# Substitutions in a nanobody directed at an acyl carrier protein

The target was an acyl carrier protein from Bacillota.

Target sequence: MEIKEKIREILVNTIEGLKGKNLKYDEQLITTGYIDSYEIIQLMEVFENEFFVKIDIEKISLSNFETIDAMSTLILEMKGESHE

Starting nanobody, numbered sequentially along the chain: QVQLVESGGGLVQPGGSLRLSCAASGFPVSFFDGYWVRQAPGKGPEWLSHMNLLSGDTKYTDSVKGRFTISRDNAKNTLYLQMNSLKPDDTAVYYCVASGGRSPPIYYWGQGTQVTVSS

Predicted starting complex, target first:
Amino acid sequence: MEIKEKIREILVNTIEGLKGKNLKYDEQLITTGYIDSYEIIQLMEVFENEFFVKIDIEKISLSNFETIDAMSTLILEMKGESHE
Amino acid sequence: QVQLVESGGGLVQPGGSLRLSCAASGFPVSFFDGYWVRQAPGKGPEWLSHMNLLSGDTKYTDSVKGRFTISRDNAKNTLYLQMNSLKPDDTAVYYCVASGGRSPPIYYWGQGTQVTVSS
Repeated sequence: MEIKEKIREILVNTIEGLKGKNLKYDEQLITTGYIDSYEIIQLMEVFENEFFVKIDIEKISLSNFETIDAMSTLILEMKGESHE
Repeated sequence: QVQLVESGGGLVQPGGSLRLSCAASGFPVSFFDGYWVRQAPGKGPEWLSHMNLLSGDTKYTDSVKGRFTISRDNAKNTLYLQMNSLKPDDTAVYYCVASGGRSPPIYYWGQGTQVTVSS
């Protein structure tokens, strides 16, 4: 719950085309064209900074960024890998 | 830091083959459309080949169709250009280019690798 709400806040504050939208956690963001590949690179940097994780580009696909639910799963996986 | 680095260029005889590599860092190569572009001395850039990021579909300009093949290896984060049946007219600097499909397009360019086809 907290992680998905933080992801939603990051999306609407970072991505110009998403400002003011009330995003559902299962709303498709890439298929709809709401975010593009350049914005995904930007989000990766923001997520690394905000969640204190390292995103391994060799282990990800576009599907990891399709929805808030998918982004939450990715971040939790990266926290498990960075867990010390 | 988005970066593209080409390698595999060199001197080759007419009829020979080369494979160019383009190592991407700072982003997954599978998230972007891939291109190969060449520029011969005194000429403008020629966009040779394109790979669509979503479908993986490829397209080629007529001058290289059937001789050149664009491909990618996502595990190595690398784009390739296989060049067969090389001709002296293929002599150029070859660039790897990536774009995420934004309008207007923003392109990431490598520094290029020289290919020289000469007897």

All structures and changes in binding reported here were predicted by computation, and none was measured.

## 1. Position 99

The first step changed binder serine 99 to leucine, and the predicted verdict was destabilizing for binding. Ser99, in CDR3, had formed a hydrogen bond with target Tyr38, which a leucine side chain cannot do. That loss may explain why the variant could not be placed reliably on the target. The starting design remained the incumbent, the best design so far.

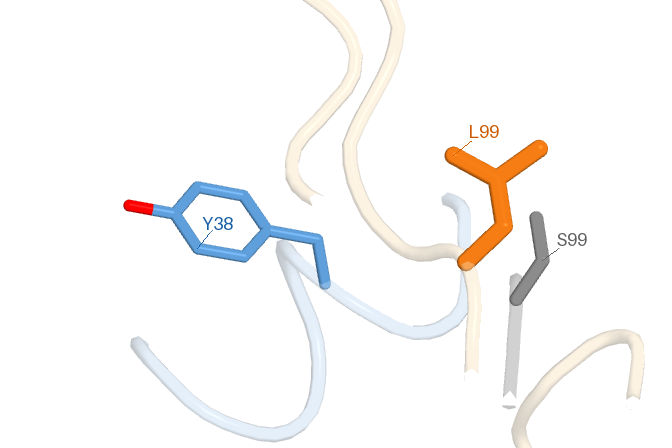
Binder serine 99 to leucine beside target Tyr38, with the old side chain in gray, the new one in orange and the target in blue. Only one of the repeated predictions is pictured each time, with dashes for its possible hydrogen bonds; the text counts only contacts that most of the models share.

## 2. Position 100

Carrying glycine 100 to leucine, the binder was impaired in predicted binding relative to the incumbent, which was kept. The backbone of Gly100, in CDR3, had hydrogen-bonded to target Tyr38. The variant had no dependable binding position, possibly because a bulky side chain did not fit the loop as it then lay.

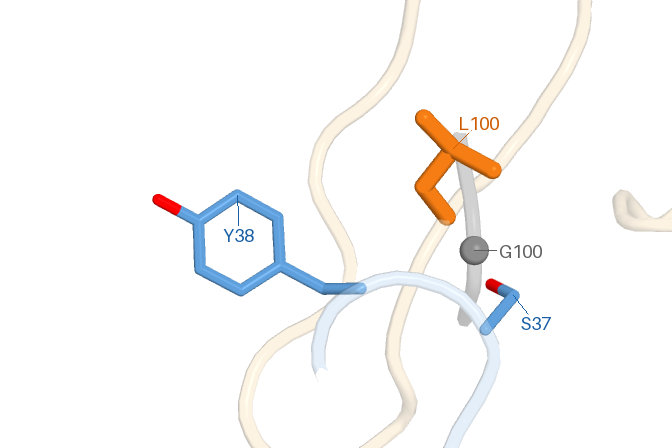
Binder glycine 100 to leucine, with target Ser37 and Tyr38.

## 3. Positions 28, 54 and 100

Proline 28 to leucine, leucine 54 to valine and glycine 100 to leucine were set against the incumbent, and the predicted advantage stayed with the incumbent. Binder Pro28, in CDR1, had rested on target Ile57 and Ile60, while binder Leu54, in CDR2, had grazed target Leu62. The modelled complex was uncertain. Because the substitution from step 2 was included, little could be learned about the other two.

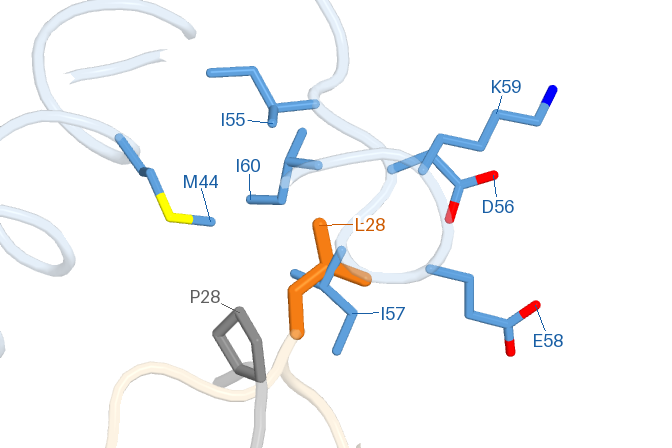
Binder proline 28 to leucine, laid onto the earlier pose, near target residues including Ile57 and Ile60.

## 4. Positions 32, 54 and 106

The variant with phenylalanine 32 to leucine, leucine 54 to phenylalanine and isoleucine 106 to valine was predicted to bind the target worse and was dropped. Binder Phe32 had lain against target Ser37, Tyr38 and Ile41, and binder Ile106 had met that tyrosine through packing and a backbone hydrogen bond. Smaller side chains may have covered this patch less well, but no trustworthy structure emerged to show it.

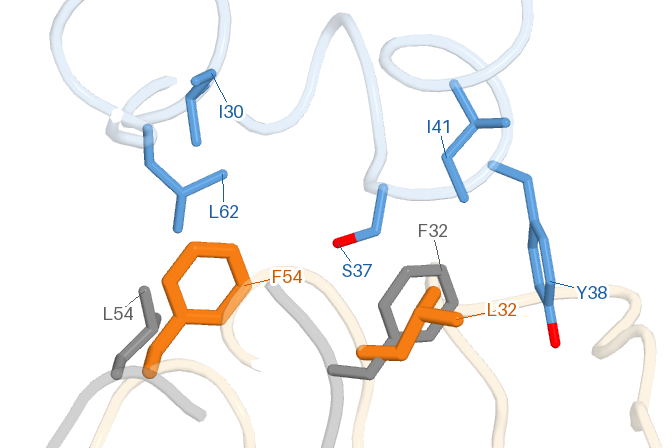
Binder phenylalanine 32 to leucine and leucine 54 to phenylalanine, with target Ile30, Ser37, Tyr38, Ile41 and Leu62.

## 5. Positions 53, 100 and 103

Once leucine 53 to tyrosine, glycine 100 to leucine and serine 103 to arginine were introduced, the incumbent was outperformed in predicted binding, and all three were carried forward. Binder Tyr53 packed against target Ser37 and Leu62, where leucine had only brushed the latter. Binder Leu100 covered target Ser37, Tyr38 and Ile41. Binder Arg103 formed a salt bridge with target Glu39, where serine had held no steady contact.

The binder also shifted. Its Phe27 reached target Met44, and the backbones of its Gly101 and Arg102 hydrogen-bonded to target Ser37 and Asp36, respectively. Binder Phe32 left the patch that Leu100 now occupied. Since Leu100 alone had been unfavorable, it probably depended on one or both companions, although their contributions were not separated.

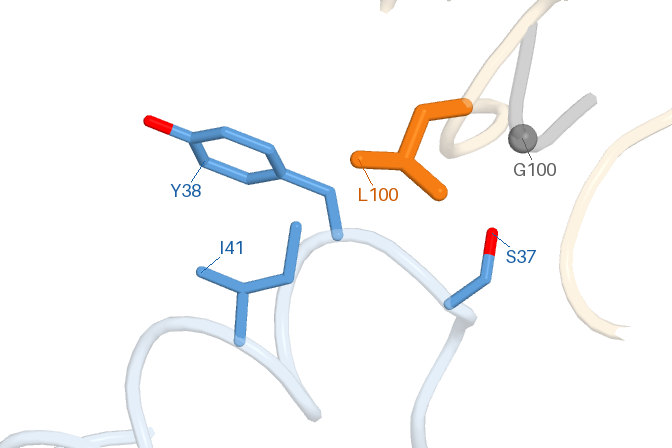
Binder glycine 100 to leucine, with target Ser37, Tyr38 and Ile41.

## 6. Position 100

Changing leucine 100 to lysine left the nanobody a far weaker predicted binder, so leucine stayed. The variant found no reliable orientation. Leucine had sat against target Ser37, Tyr38 and Ile41, a largely nonpolar patch where burying a charged amine would probably be costly.

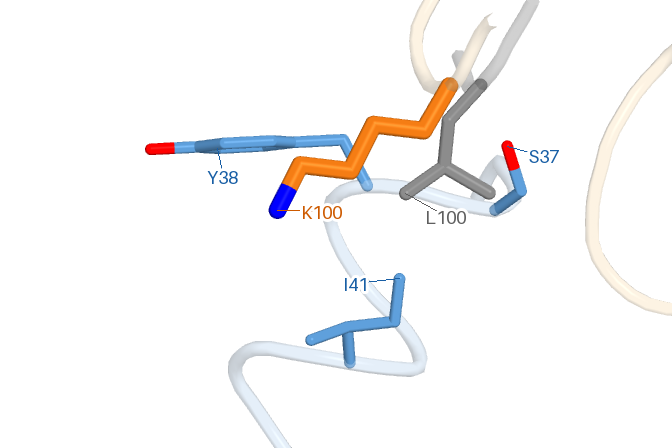
Binder leucine 100 to lysine, with target Ser37, Tyr38 and Ile41.

## 7. Positions 53, 100 and 106

This step combined tyrosine 53 to tryptophan, leucine 100 to phenylalanine and isoleucine 106 to tyrosine. The computed verdict was destabilizing for binding, and the incumbent stood. The original side chains had packed around target Ser37, Tyr38, Ile41 and Leu62. Larger aromatic groups may have crowded that surface, though the variant's placement was too uncertain to confirm this.

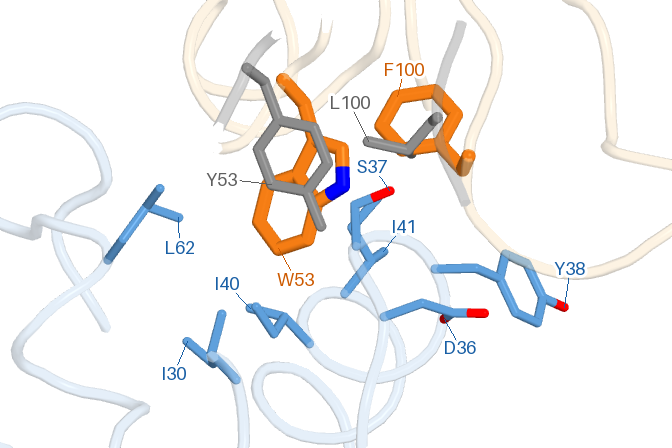
Binder tyrosine 53 to tryptophan and leucine 100 to phenylalanine, near target residues including Ser37, Tyr38, Ile41 and Leu62.

## 8. Positions 102, 103 and 106

Carrying arginine 102 to tyrosine, arginine 103 to phenylalanine and isoleucine 106 to leucine, the binder was greatly impaired in predicted binding and was discarded. Binder Arg102 had bonded through its backbone to target Asp36, binder Arg103 had paired with target Glu39, and binder Ile106 had touched target Tyr38. No well-defined complex resulted, plausibly because the loop lost its positive charge opposite an acidic surface.

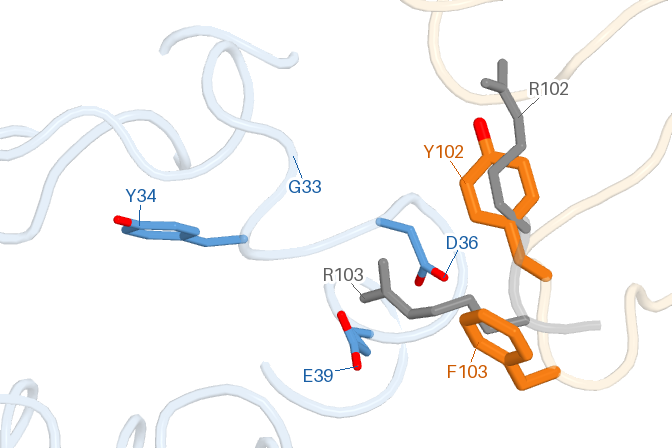
Binder arginine 103 to phenylalanine and arginine 102 to tyrosine, with target Gly33, Tyr34, Asp36 and Glu39.

## 9. Positions 29, 54 and 104

When valine 29 to isoleucine, leucine 54 to valine and proline 104 to lysine were compared with the incumbent, a large predicted advantage went to the variant, which replaced it. Binder Val54 settled against target Ile30, whereas leucine had only skimmed target Ile30 and Leu62. Binder Phe27 gained packing with target Ile57, and binder Arg102 with target Asp36.

Binder positions 29 and 104 made no steady contact before or after. They may have acted through loop shape or, for lysine, attraction to the acidic target, but the contacts did not account for the size of the gain.

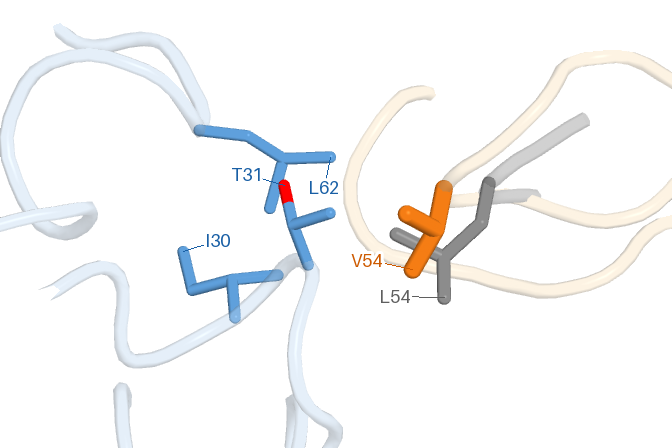
Binder leucine 54 to valine, with target Ile30, Thr31 and Leu62.

## 10. Positions 31, 54 and 100

The variant with phenylalanine 31 to threonine, valine 54 to arginine and leucine 100 to valine was expected to bind far worse and was not kept. Binder Phe31, in CDR1, had nestled among target Ile40, Ile60, Ser61, Leu62 and Phe65, a site that threonine probably could not fill. Arginine also introduced charge where valine had met target Ile30. With no credible binding position, the effects could not be apportioned.

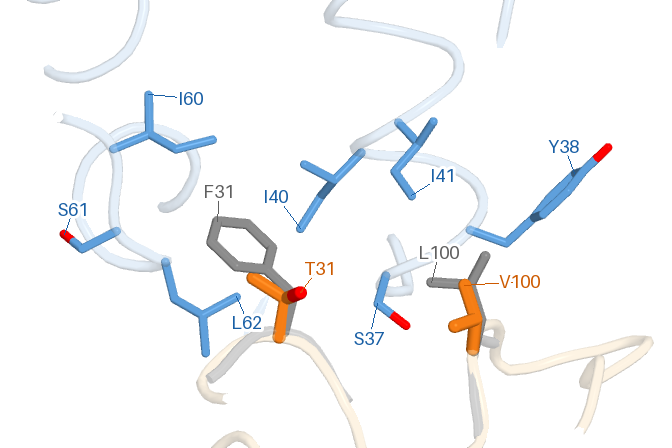
Binder phenylalanine 31 to threonine and leucine 100 to valine, laid onto the earlier pose, near target residues including Ile40, Ile41, Ile60 and Leu62.

## 11. Positions 30, 101 and 102

With serine 30 to histidine, glycine 101 to lysine and arginine 102 to lysine applied, the incumbent remained by far the better predicted binder. Binder His30 gained packing with target Ser61. However, binder Lys101 lay against target Asp36 in place of glycine's backbone hydrogen bond to target Ser37. Binder Lys102 scarcely reached that aspartate, losing arginine's packing and backbone bond. The lost hydrogen bonds probably outweighed the new contacts.

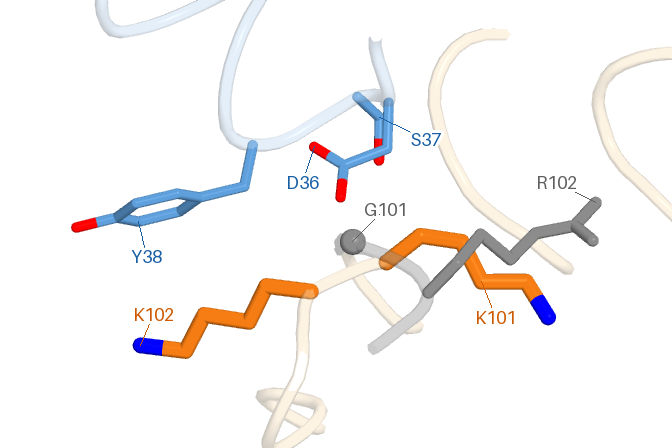
Binder glycine 101 to lysine and arginine 102 to lysine, with target Asp36, Ser37 and Tyr38.

## 12. Position 99

Changing serine 99 to leucine left the nanobody a stronger predicted binder, and it became the incumbent. In contrast to step 1, the serine no longer had a hydrogen bond with target Tyr38 to lose. Leucine made no steady target contact either, but binder Arg103 gained a backbone hydrogen bond and a salt bridge to target Asp36. The benefit therefore appeared indirect, perhaps through the shape of CDR3.

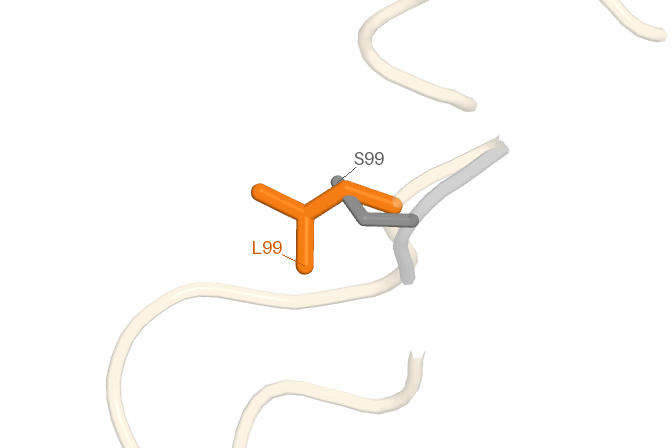
Binder serine 99 to leucine, with no target residue close enough to be drawn.

## 13. Positions 26, 100 and 106

The substitutions were glycine 26 to aspartate, leucine 100 to tryptophan and isoleucine 106 to serine. The predicted verdict was strongly destabilizing for binding, and none was retained. Despite its size, binder Trp100 kept target Tyr38 and Ile41 but lost Ser37. Binder Ser106 no longer held target Tyr38, and binder Asp26 lost glycine's faint contact with target Ile57. The binder's Arg102 packing and Arg103 salt bridge at target Asp36 also disappeared, suggesting a wider disturbance of CDR3.

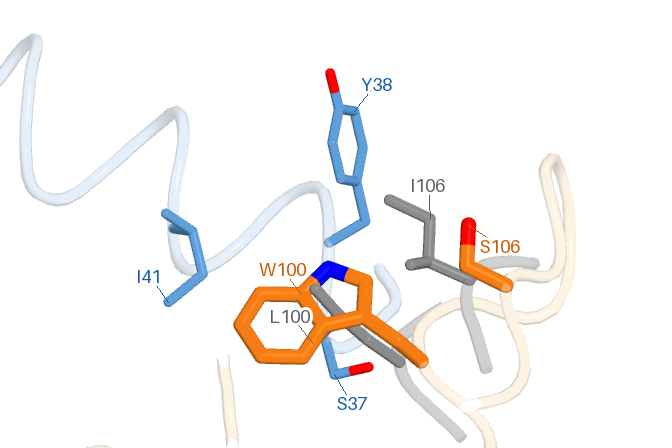
Binder leucine 100 to tryptophan and isoleucine 106 to serine, with target Ser37, Tyr38 and Ile41.

## 14. Position 100

Carrying only leucine 100 to valine, the binder was severely impaired in computed binding, and the incumbent was kept. Valine still touched target Ser37 and Tyr38 but no longer Ile41, and binder Arg102 lost its packing against target Asp36. Nonpolar character alone seemed insufficient, since the patch apparently required leucine's longer reach.

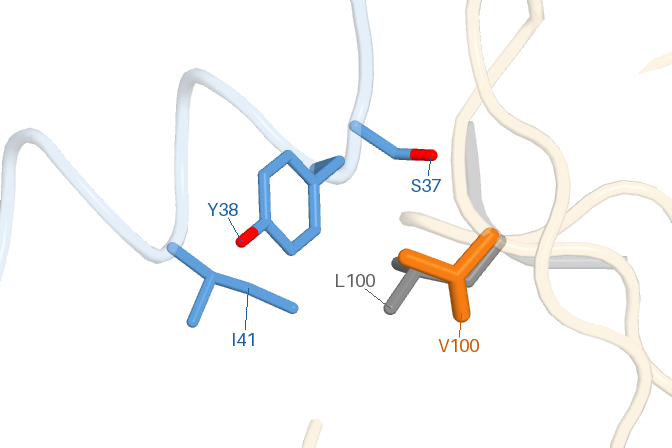
Binder leucine 100 to valine, with target Ser37, Tyr38 and Ile41.

## 15. Positions 26, 100 and 101

Glycine 26 to phenylalanine, leucine 100 to asparagine and glycine 101 to arginine were weighed against the incumbent, which held a large predicted advantage. The variant could not be positioned with confidence. Asparagine resembles leucine in size but is polar, and probably suited target Tyr38 and Ile41 poorly. Replacing binder Gly101 may also have disrupted its backbone bond to target Ser37, as seen in step 11.

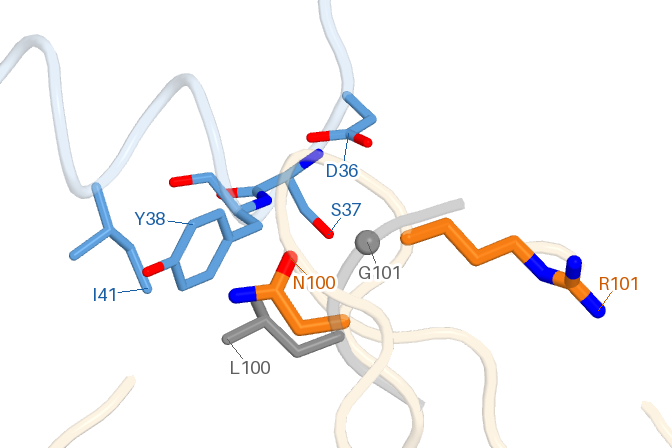
Binder glycine 101 to arginine and leucine 100 to asparagine, laid onto the earlier pose, with target Asp36, Ser37, Tyr38 and Ile41.

## 16. Positions 28, 100 and 103

The variant with proline 28 to tyrosine, leucine 100 to methionine and arginine 103 to lysine was modelled as binding far worse and was set aside. It altered the binder's packing partners for target Ile57 and Ile60 and for the patch around target Tyr38, along with a polar partner for target Tyr34, Asp36 and Glu39. No dependable structure indicated which mattered most.

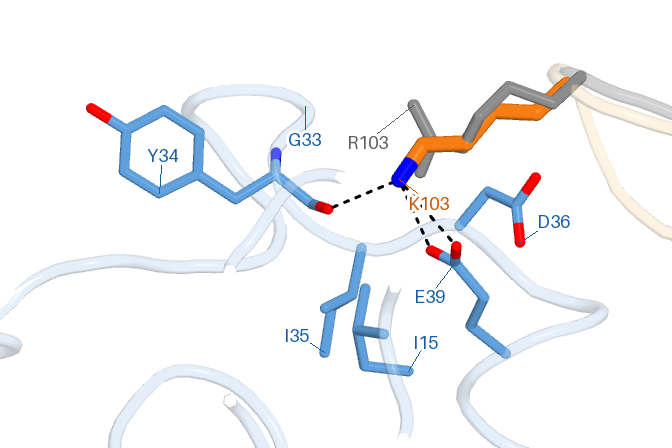
Binder arginine 103 to lysine, near target residues including Tyr34, Asp36 and Glu39.

## 17. Position 103

When arginine 103 to lysine was made alone, the incumbent was roughly matched in predicted binding and stayed in place. Lysine kept the hydrogen bond to the backbone of target Tyr34, its own backbone bond to target Asp36 and the salt bridge with target Glu39. It lost the salt bridge to the aspartate but added packing against the glutamate. Either cation seemed to serve, which pointed to the other substitutions as the cause in step 16.

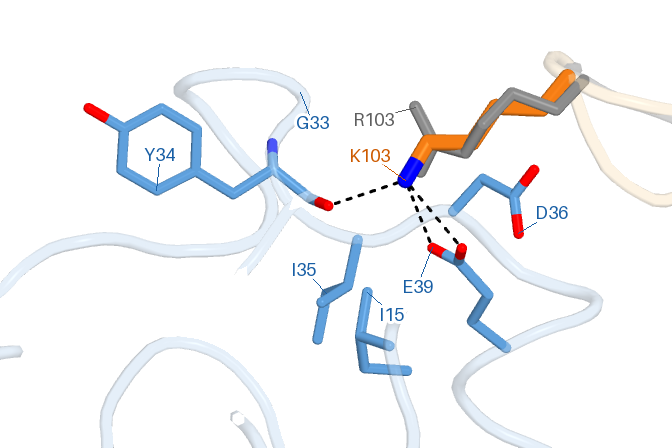
Binder arginine 103 to lysine, with target Ile15, Gly33, Tyr34, Ile35, Asp36 and Glu39.

## 18. Position 106

Changing isoleucine 106 to threonine left the nanobody a weaker predicted binder, so isoleucine was retained. The smaller, more polar threonine lost steady contact with target Tyr38, and binder Arg103 lost its salt bridge to target Asp36. As that bridge had seemed dispensable in step 17, lost packing against the ring was the likelier cause.

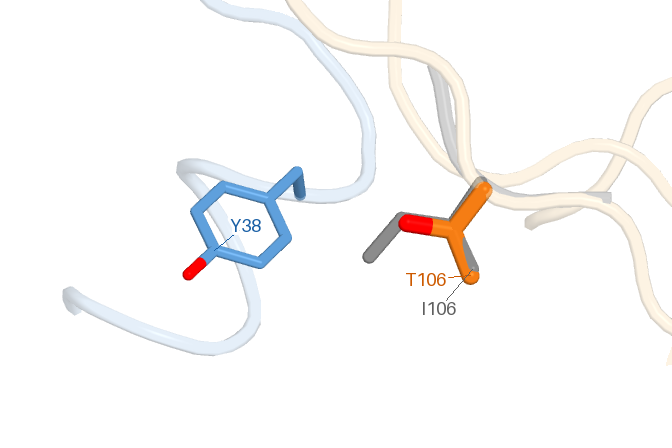
Binder isoleucine 106 to threonine, with target Tyr38.

## 19. Positions 30, 53 and 54

For serine 30 to arginine, tyrosine 53 to isoleucine and valine 54 to tyrosine, the predicted verdict was strongly destabilizing for binding, and the incumbent stood. Binder Arg30 hydrogen-bonded to the backbones of target Ile57 and Ile60. Binder Tyr54 bonded to target Ser37 and lay against target Ile30, Asp36 and Leu62.

Against these gains, binder Ile53 lost tyrosine's packing and hydrogen bond at target Ser37. Binder Phe27, Phe31 and Arg102 also lost packing with target Met44, Phe65 and Asp36, respectively. The new contacts may thus have come at the expense of the established fit.

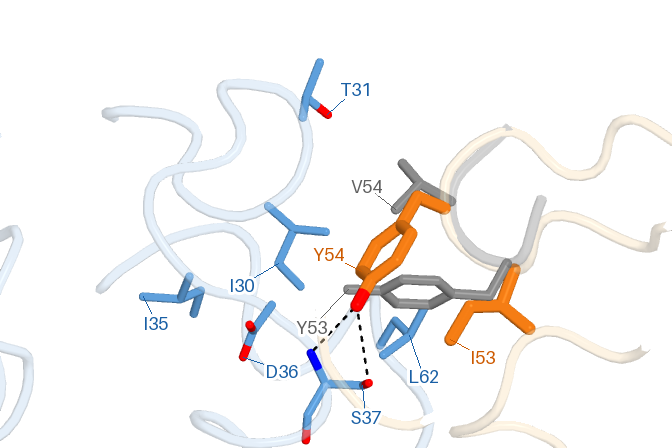
Binder valine 54 to tyrosine and tyrosine 53 to isoleucine, near target residues including Ile30, Asp36, Ser37 and Leu62.

## The final design and what the predictions favored

The best design was the incumbent from step 12, which had a confidently modelled interface and far better predicted binding than the start. It carried Tyr53, Leu100 and Arg103 from step 5, Ile29, Val54 and Lys104 from step 9, and Leu99 from step 12.

Final sequence: QVQLVESGGGLVQPGGSLRLSCAASGFPISFFDGYWVRQAPGKGPEWLSHMNYVSGDTKYTDSVKGRFTISRDNAKNTLYLQMNSLKPDDTAVYYCVALLGRRKPIYYWGQGTQVTVSS

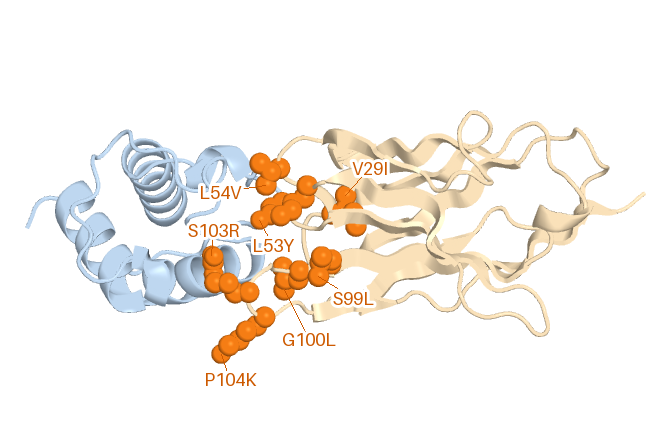
The whole final complex, with the target in pale blue, the binder in pale orange and side chains that differ from the start as orange spheres.

The predictions favored a binder that covered the target's nonpolar surface and placed positive charge beside its Asp36 and Glu39. In CDR1, binder Phe27, Pro28 and Phe31 supplied nonpolar rings, with Phe31 seated among target Ile40, Ile60, Leu62 and Phe65. In CDR2, binder Tyr53 offered a hydrogen-bonding aromatic group to target Ser37 and Leu62, and Val54 a compact nonpolar one to target Ile30. None of these positions was varied alone.

The clearest preferences lay in the binder's CDR3. They were leucine at 100 to span target Ser37, Tyr38 and Ile41, isoleucine at 106 against the same tyrosine, and arginine or lysine at 103. Binder Gly101 and Arg102 provided backbone hydrogen bonds to target Ser37 and Asp36.

The predictions disfavored a shorter or charged side chain in place of binder Leu100 and a small polar one at 106. They also disfavored combinations that added aromatic bulk at those positions, replaced Gly101 or removed both CDR3 arginines. These preferences depended on context, since leucine at binder positions 99 and 100 was unfavorable in the starting design and was favored only alongside other substitutions.